Scientist: The target is an HPF/RaiA family ribosome-associated protein: MQVLFKSRDREAVRLRSFARQRIRFVFRRMDWLISKATVSMSDINGPRGGLDKRCQVQVQTPDATPVVVTSIARDWRGALDLALARAARSIIRRQQARVATRRISQREPTWTTQPDAV

The starting nanobody, numbered sequentially along its chain, is: EVQLVESGGGLVQPGGSLTLSCAASGFDFSDYFMAWYRQAPGKKRELVAGIDQVNGTFYADSVKGRFTISRDNAKNSVYLQMNSLRAEDTAVYYCAAENYSRRSGRWEDYWGQGTLVTVSS

Predicted starting complex, target first:
């Protein structure tokens, strides 16, 4: 699994090592499924309410669209952990749906209906 | 062309309710974090509520329990239900769409023109 960390915020960049460790830990039981995980952080500057740290997690898996989750929290660790937890949950739910779909065969591949077979 | 068009603002009494709507076009709506920001005269713009790509919600402390954000990906729309309105909620409310693009290497944030909400005391 390739892990990428992107930020132009000086405080967020200090968390690069921590973020990489957290990503590898959260996805350790699905590492074989994940080709790339990208974490991006920025500060929104929301002085009222205190929610101003933004973290996006993008997880690439074979043969599927990426899972993209964005979370906001009062601090960088909170934003990161929330985004990772939601991304992991989304991947698990998608895998469960793919198993259920295969059993029912509800999804028809586009290529089996393409006219150039005529 | 990206467009975010807010609607539903107006004048309301304290304790009243409004529903704001934001219609989006020109981008893959389901890939974006959607948010409502507000700006009162002489104040900085602040995040009010947000909703992520998997329907996780986020609220400023000042609006928790009173405001509810939702999205409808089939209609490319995001909504803010505002209940128990107070004079301090008076502001221009902006719809925003936020995504980090690996292609551009930057956050691609889009903004609407804003809709005015006035809560008369």
């Amino acid at each position: 699994m390739q892990v990428l960390f992107k930020s132009r915020d000086r405080e967020a960049v200090r968390l690069r090592s921590f973020a990489r460790q957290r990503i590898r830990f959260v996805f350790r039981r699905m590492d074989w499924l994940i080709s790339k995980a990208t974490v991006s952080m920025s500060d929104i500057n929301g002085p009222r309410g205190g929610l101003d740290k933004r973290c996006q997690v993008q997880v690439q898996t074979p043969d599927a669209t990426p899972v993209v989750v964005t979370s906001i929290a009062r601090d960088w660790r909170g934003a990161l952990d929330l985004a990772l937890a939601r991304a992991a949950r989304s991947i698990i739910r998608r895998q469960q749906a793919r198993v259920a779909t295969r059993r029912i065969s509800q999804r028809e591949p586009t290529w089996t209906t393409q006219p150039d077979a005529v | 062309e990206v467009q975010l068009v807010e609607s539903g603002g107006g004048l309301v009494q304290p304790g009243g309710s409004l529903t704001l709507s934001c219609a989006a076009s020109g981008f893959d709506f389901s890939d974006y974090f959607m948010a409502w920001y507000r700006q009162a005269p002489g104040k900085k713009r602040e995040l009010v509520a947000g909703i992520d790509q998997v329907n996780g919600t986020f609220y400023a402390d000042s609006v928790k329990g009173r405001f509810t954000i939702s999205r409808d990906n089939a209609k490319n729309s995001v909504y803010l239900q505002m209940n128990s309105l107070r004079a301090e909620d008076t502001a221009v409310y902006y719809c925003a769409a936020e995504n980090y693009s690996r292609r551009s290497g930057r956050w691609e944030d889009y903004w609407g023109q804003g809709t005015l909400v006035t809560v008369s005391s």

Colleague: All structures and binding outcomes here are computed rather than measured.

Scientist: What does R102I in the binder's CDR3 do?

Colleague: Predicted affinity falls sharply. Arg102 rests against target Thr38, near the like-charged Lys36. Isoleucine removes that charge, yet the candidate has no reliable pose, so contacts cannot explain the loss.

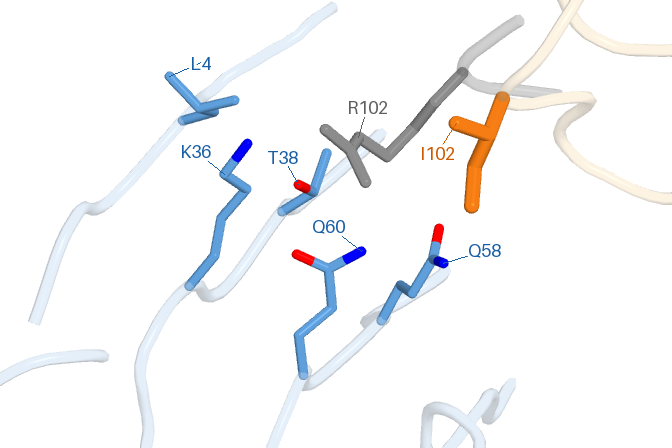
R102I is overlaid on the earlier pose, with the old side chain gray, the new one orange and target residues, including Lys36 and Thr38, blue. Throughout, dashed lines are the polar contacts of just the one model drawn; the text counts only contacts that most of the models share.

Scientist: And R102G instead?

Colleague: It is predicted to bind much more tightly and becomes the baseline. Gly102 makes no lasting contact, while binder Glu46 gains one with target Pro47. Relieving repulsion may contribute, but cannot be the whole explanation, since isoleucine also removes the charge.

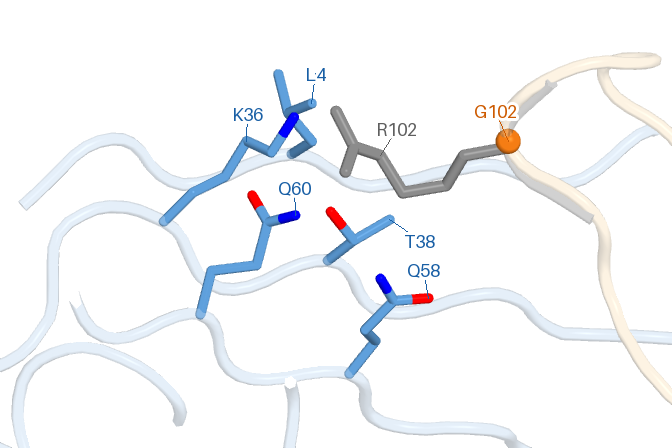
R102G is shown with target Lys36, Thr38 and Gln58.

Scientist: What about W107Y, also in CDR3?

Colleague: It underperforms badly in silico. Trp107 spans target Ser40, Met41, Ser42, Arg54 and Gln56. With tyrosine, the pose shifts and the residue meets target Phe25, Val26 and Arg28 instead. The larger tryptophan ring probably anchors the binder across the strands.

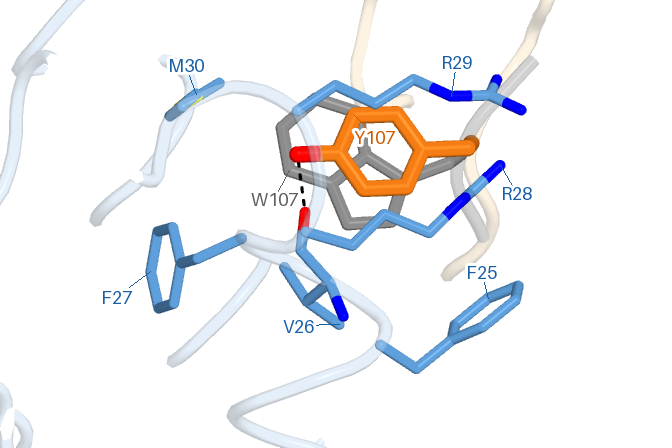
W107Y appears near target Phe25, Val26 and Arg28, with the old binder overlaid on the new pose.

Scientist: How does F33R in CDR1 fare?

Colleague: It is predicted to bind far more weakly. Phe33 lies against target Thr70 and Ile72, whereas arginine, in a different pose, touches target Trp32 and hydrogen-bonds to the Arg29 backbone. The original patch seems poorly suited to a charge.

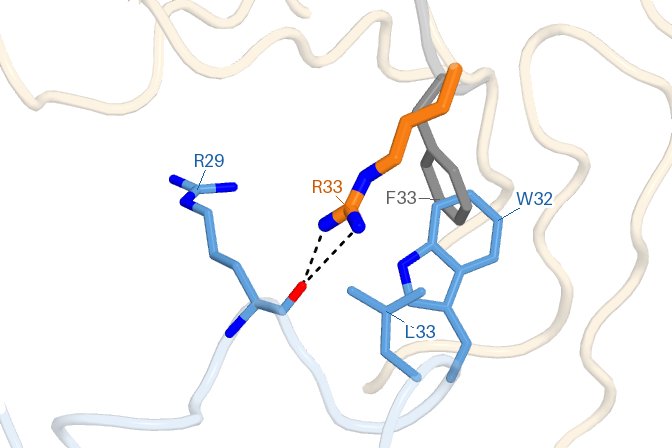
F33R appears near target Arg29 and Trp32, with the old binder overlaid on the new pose.

Scientist: Suppose we combine Q53V+F58Y+E98D, across CDR2 and CDR3?

Colleague: Predicted affinity drops steeply, and no dependable pose emerges. In the baseline, Gln53 hydrogen-bonds to target Thr70, Phe58 contacts target Ser71 and Leu82, and Glu98 forms a salt bridge with target Arg54. Valine loses a polar group, tyrosine adds one and aspartate shortens the reach, but their effects cannot be separated.

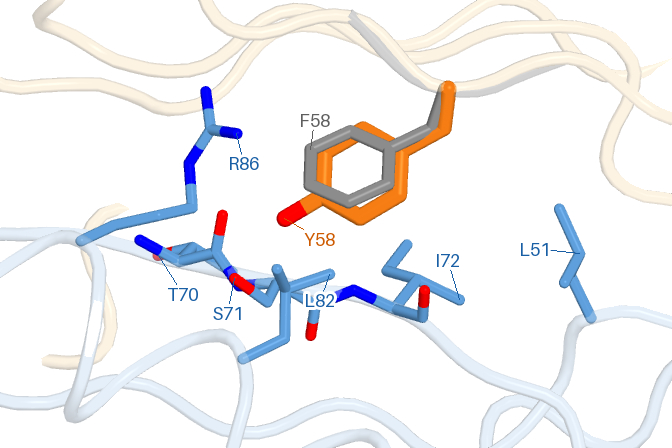
F58Y is overlaid on the earlier pose near target Ser71 and Leu82.

Scientist: And F33H+V54L+E98W, one in each CDR?

Colleague: That is predicted to be very harmful, with the placement unresolved. It alters the ring against target Ile72, enlarges the side chain touching target Val69 and removes the acid paired with target Arg54. Any of these could matter.

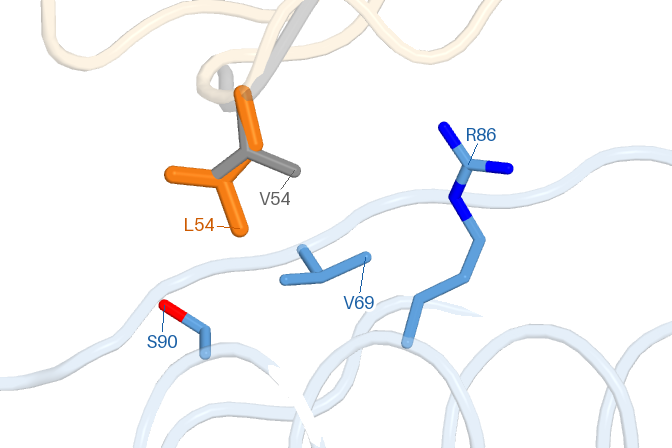
V54L is overlaid on the earlier pose near target Val69, Arg86 and Ser90.

Scientist: What happens with F58L+N99L+Y100T?

Colleague: This candidate greatly underperforms in silico and lacks a convincing pose. Baseline Tyr100 in CDR3 lies against target Lys6 and Ser40, and its backbone bonds to target Gln56, which binder Asn99 only grazes. Losing aromatic surface at binder positions 58 and 100 may hurt, though no mutation is isolated.

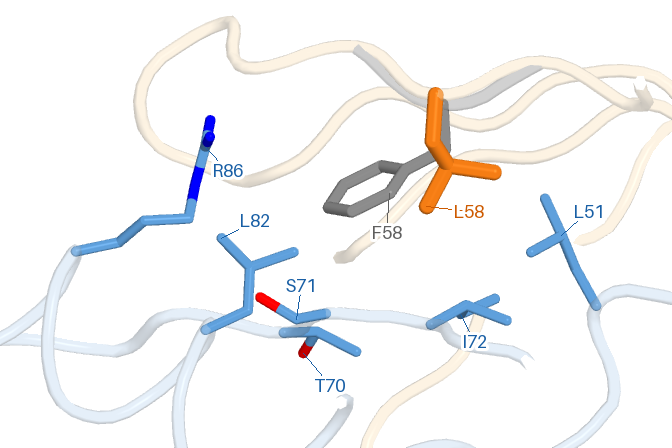
F58L is overlaid on the earlier pose near target Ser71, Ile72 and Leu82.

Scientist: What does E98Q do alone?

Colleague: It is predicted to be harmless, with no clear gain, so the baseline stays. A hydrogen bond to target Arg54 replaces the salt bridge, suggesting that a polar partner of this length suffices without the charge.

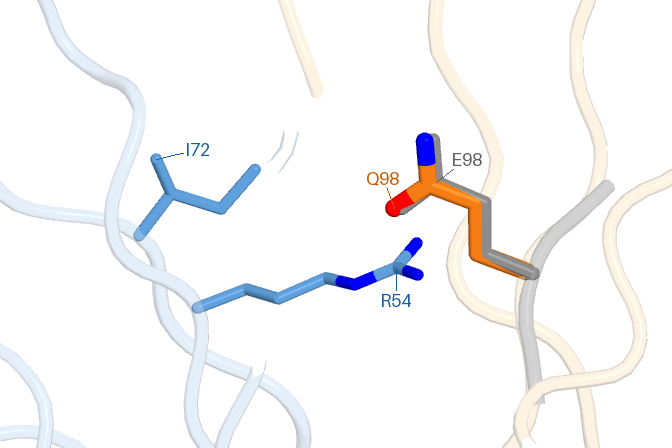
E98Q is shown with target Arg54 and Ile72.

Scientist: And E98W?

Colleague: Predicted affinity falls a long way, and the pose becomes uncertain. A bulky ring presumably cannot engage target Arg54 as glutamate and glutamine do. This mutation could be enough to account for the earlier triple containing it.

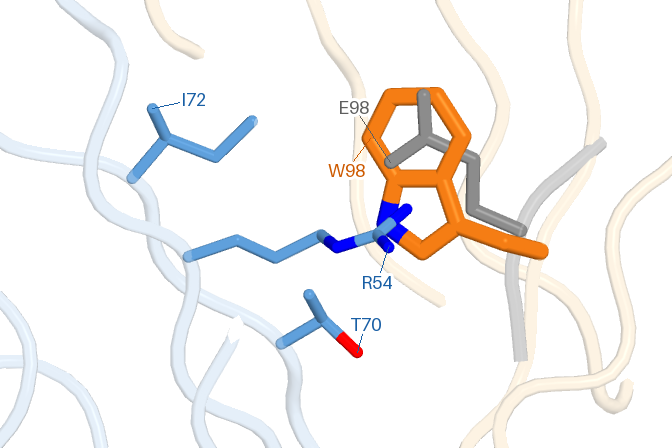
E98W is overlaid on the earlier pose near target Arg54, Thr70 and Ile72.

Scientist: How about Q53L in CDR2?

Colleague: It is predicted to bind much more weakly, with no trustworthy pose. Gln53 sits against target Val68 and Val69 and hydrogen-bonds to both the backbone and side chain of Thr70. Leucine offers similar bulk but cannot make those bonds, which likely matter.

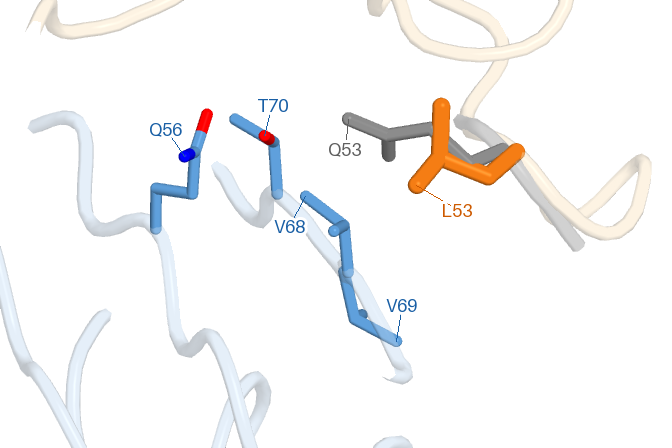
Q53L is overlaid on the earlier pose near target Val68, Val69 and Thr70.

Scientist: What comes of G56F+F58T+R103G?

Colleague: Predicted affinity is about level, so the baseline stands. In CDR2, Phe56 reaches target Val69, Arg86 and Arg89, where glycine merely brushed Arg86. Binder Thr58 and the Thr57 backbone both bond to that arginine. Possibly offsetting this, binder Asp52 loses its salt bridge to it, Gln53 its bond to the target Thr70 backbone, and Glu46 its contact with target Pro47. CDR3 position 103 has no stable contact either way.

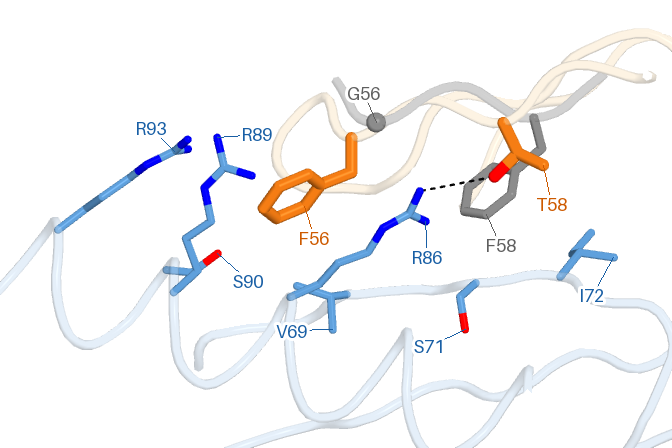
F58T and G56F are shown with target Val69, Arg86 and Arg89.

Scientist: What about D31N in CDR1?

Colleague: It is predicted to be helpful and joins Gly102 in the baseline. The mutation removes a negative charge, but both side chains only skim target Val68, so the contacts leave the gain unexplained.

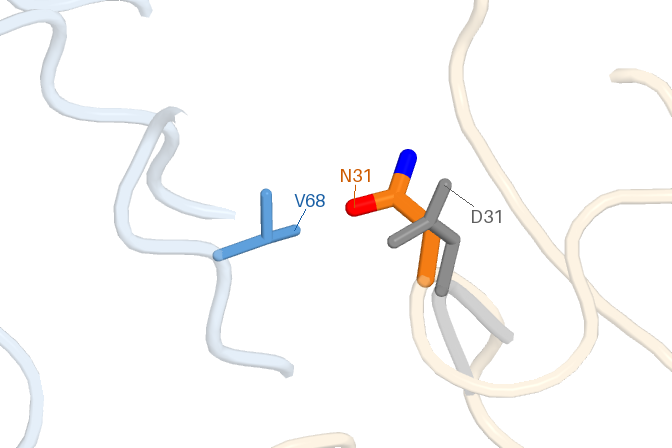
D31N is shown with target Val68.

Scientist: And F58K?

Colleague: It underperforms severely in silico, leaving no reliable pose. In this baseline, Phe58 touches target Ser71, Ile72 and Leu82. Lysine's charge probably fits badly on that largely nonpolar patch, with target Arg86 nearby.

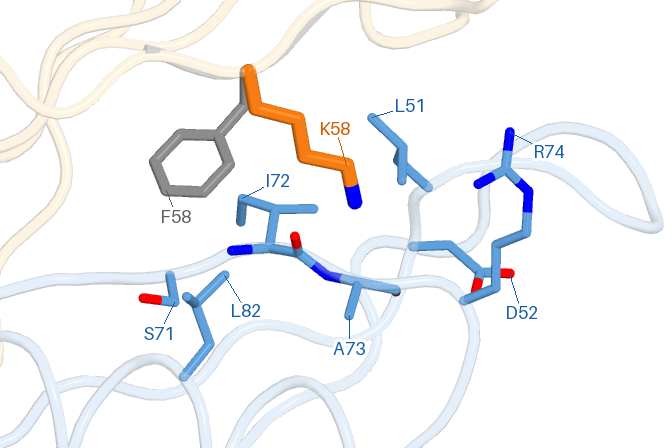
F58K is overlaid on the earlier pose near target Ser71, Ile72 and Leu82.

Scientist: Back in CDR3, what does G102S do?

Colleague: It is predicted to be neutral, and glycine stays. Neither residue holds a persistent target contact, consistent with room for a small side chain.

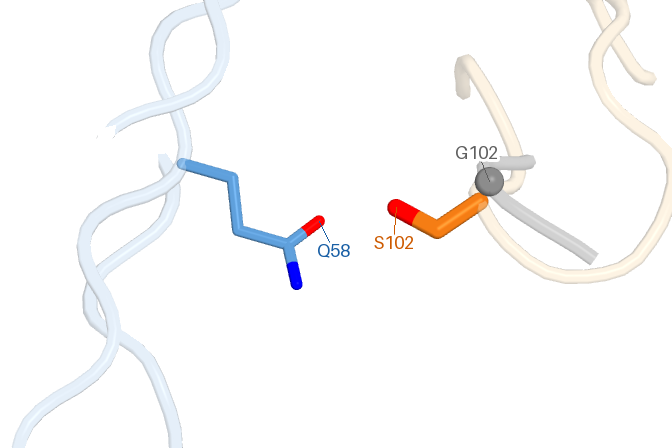
G102S is shown with target Gln58.

Scientist: How does N55D+F58T+G102I fare?

Colleague: Predicted affinity rises, and all three enter the baseline. Ile102 now contacts target Thr38 and Gln58. In CDR2, Asp55, like the asparagine before it, has no steady partner, and Thr58 touches the target only lightly where phenylalanine packed. The binder's Thr57 backbone gains a bond to target Arg86, Trp107 reaches target Thr70, and binder Asp52 trades target Thr70 for Val69. No single mutation can take the credit. Since Ile102 is predicted to be very harmful in the starting design, its effect appears to depend on the surrounding sequence.

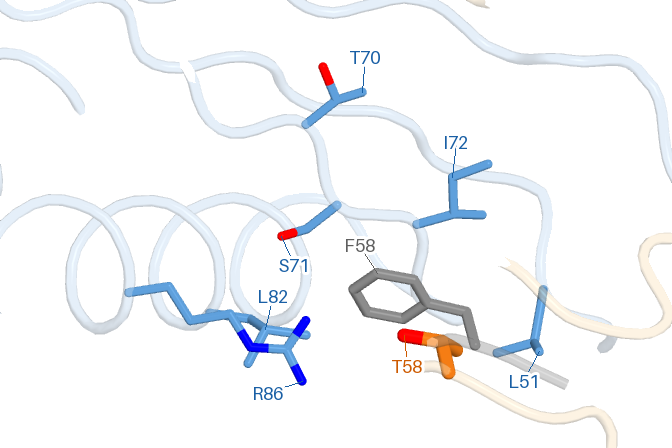
F58T is shown with target Leu51, Ile72, Leu82 and Arg86.

Scientist: What about D52L in CDR2?

Colleague: It is predicted to bind far more weakly, without a settled pose. Binder Asp52 touches target Val69 and forms a salt bridge with Arg86 on the target's helix. Leucine cannot supply that charge pairing, a plausible cause.

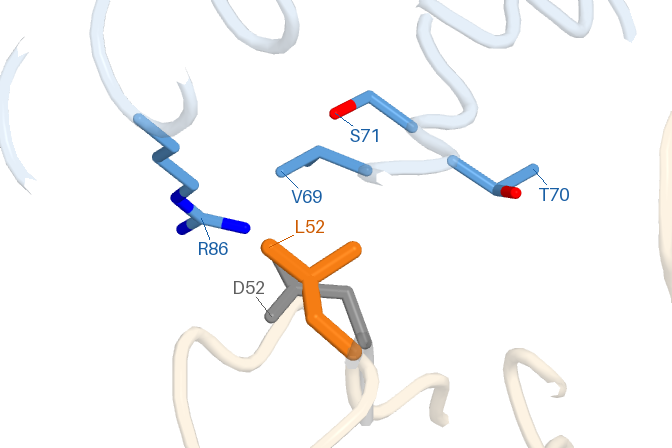
D52L is overlaid on the earlier pose near target Val69 and Arg86.

Scientist: And F33Y+D52N+T58S?

Colleague: Predicted affinity falls heavily, and the placement is unclear. The mutations add a hydroxyl by target Thr70 and Ile72, neutralize the partner of target Arg86, and trim a lightly touching side chain. Losing the salt bridge would fit the D52L result, but the other mutations may contribute.

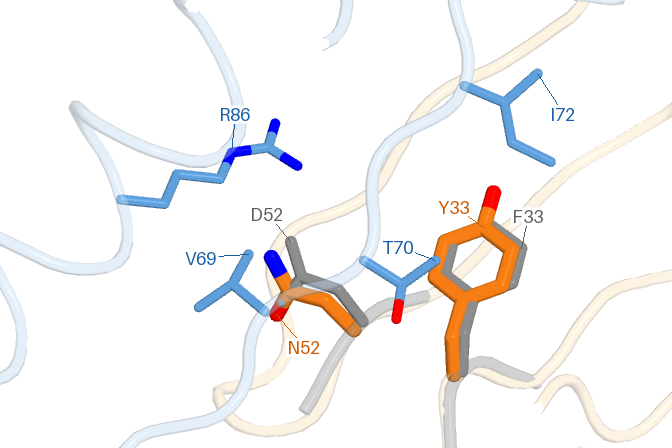
D52N and F33Y are overlaid on the earlier pose near target Thr70, Ile72 and Arg86.

Scientist: What does G56L in CDR2 do?

Colleague: It is predicted to be strongly harmful. Leucine presses against target Arg86, which glycine only grazes. Binder Asp52 moves from target Val69 back to Thr70, while binder Lys44 and Trp107 lose contact with target Pro47 and Thr70, respectively. That rearrangement may be the cost. Phenylalanine is tolerated here in an earlier combination, so bulk alone is an incomplete explanation.

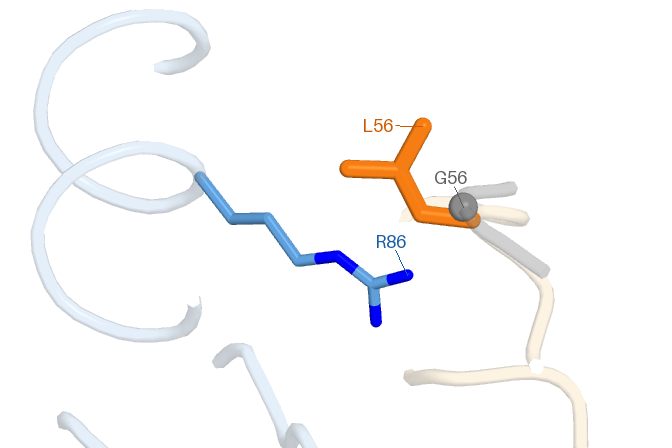
G56L is shown with target Arg86.

Scientist: Which candidate ranks best overall?

Colleague: The one carrying D31N+N55D+F58T+R102I relative to the start. It has a confidently modelled interface and is predicted to bind much more tightly than the starting design: EVQLVESGGGLVQPGGSLTLSCAASGFDFSNYFMAWYRQAPGKKRELVAGIDQVDGTTYADSVKGRFTISRDNAKNSVYLQMNSLRAEDTAVYYCAAENYSIRSGRWEDYWGQGTLVTVSS

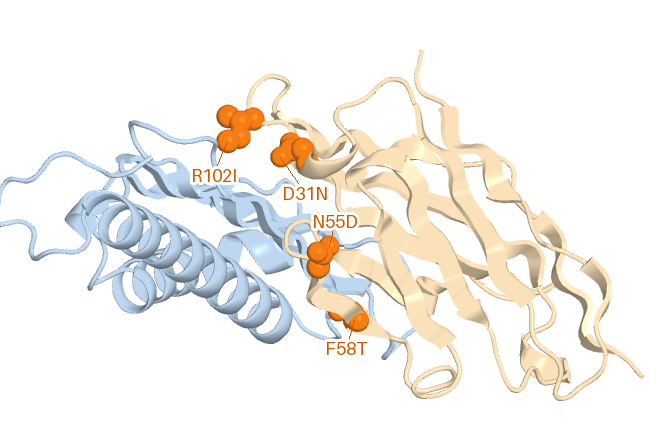
The final complex shows the target in pale blue, the binder in pale orange and the side chains that differ from the start as orange spheres.

Scientist: So what does this target want from a binder?

Colleague: The predictions favor aromatic side chains across its strands: binder Trp107 over target Ser40 to Ser42, Phe33 against target Thr70 and Ile72, and probably Tyr100 by target Lys6. They also favor specific polar partners: binder Gln53 for target Thr70, Asp52 for target Arg86, and glutamate or glutamine at 98 for target Arg54. Binder Asp61 and Asp109 add salt bridges to target Arg74 and Arg54, respectively, though no candidate varies them.

At the edges, the predictions prefer binder Asn31, and Asp55, Thr58 and Ile102 as a set, with glycine or serine also workable at 102. They argue against positive charge at binder positions 33, 58 and possibly 102, against hydrophobic replacements at 52, 53 and 98, against a smaller ring at 107, and against leucine at 56 in the final sequence.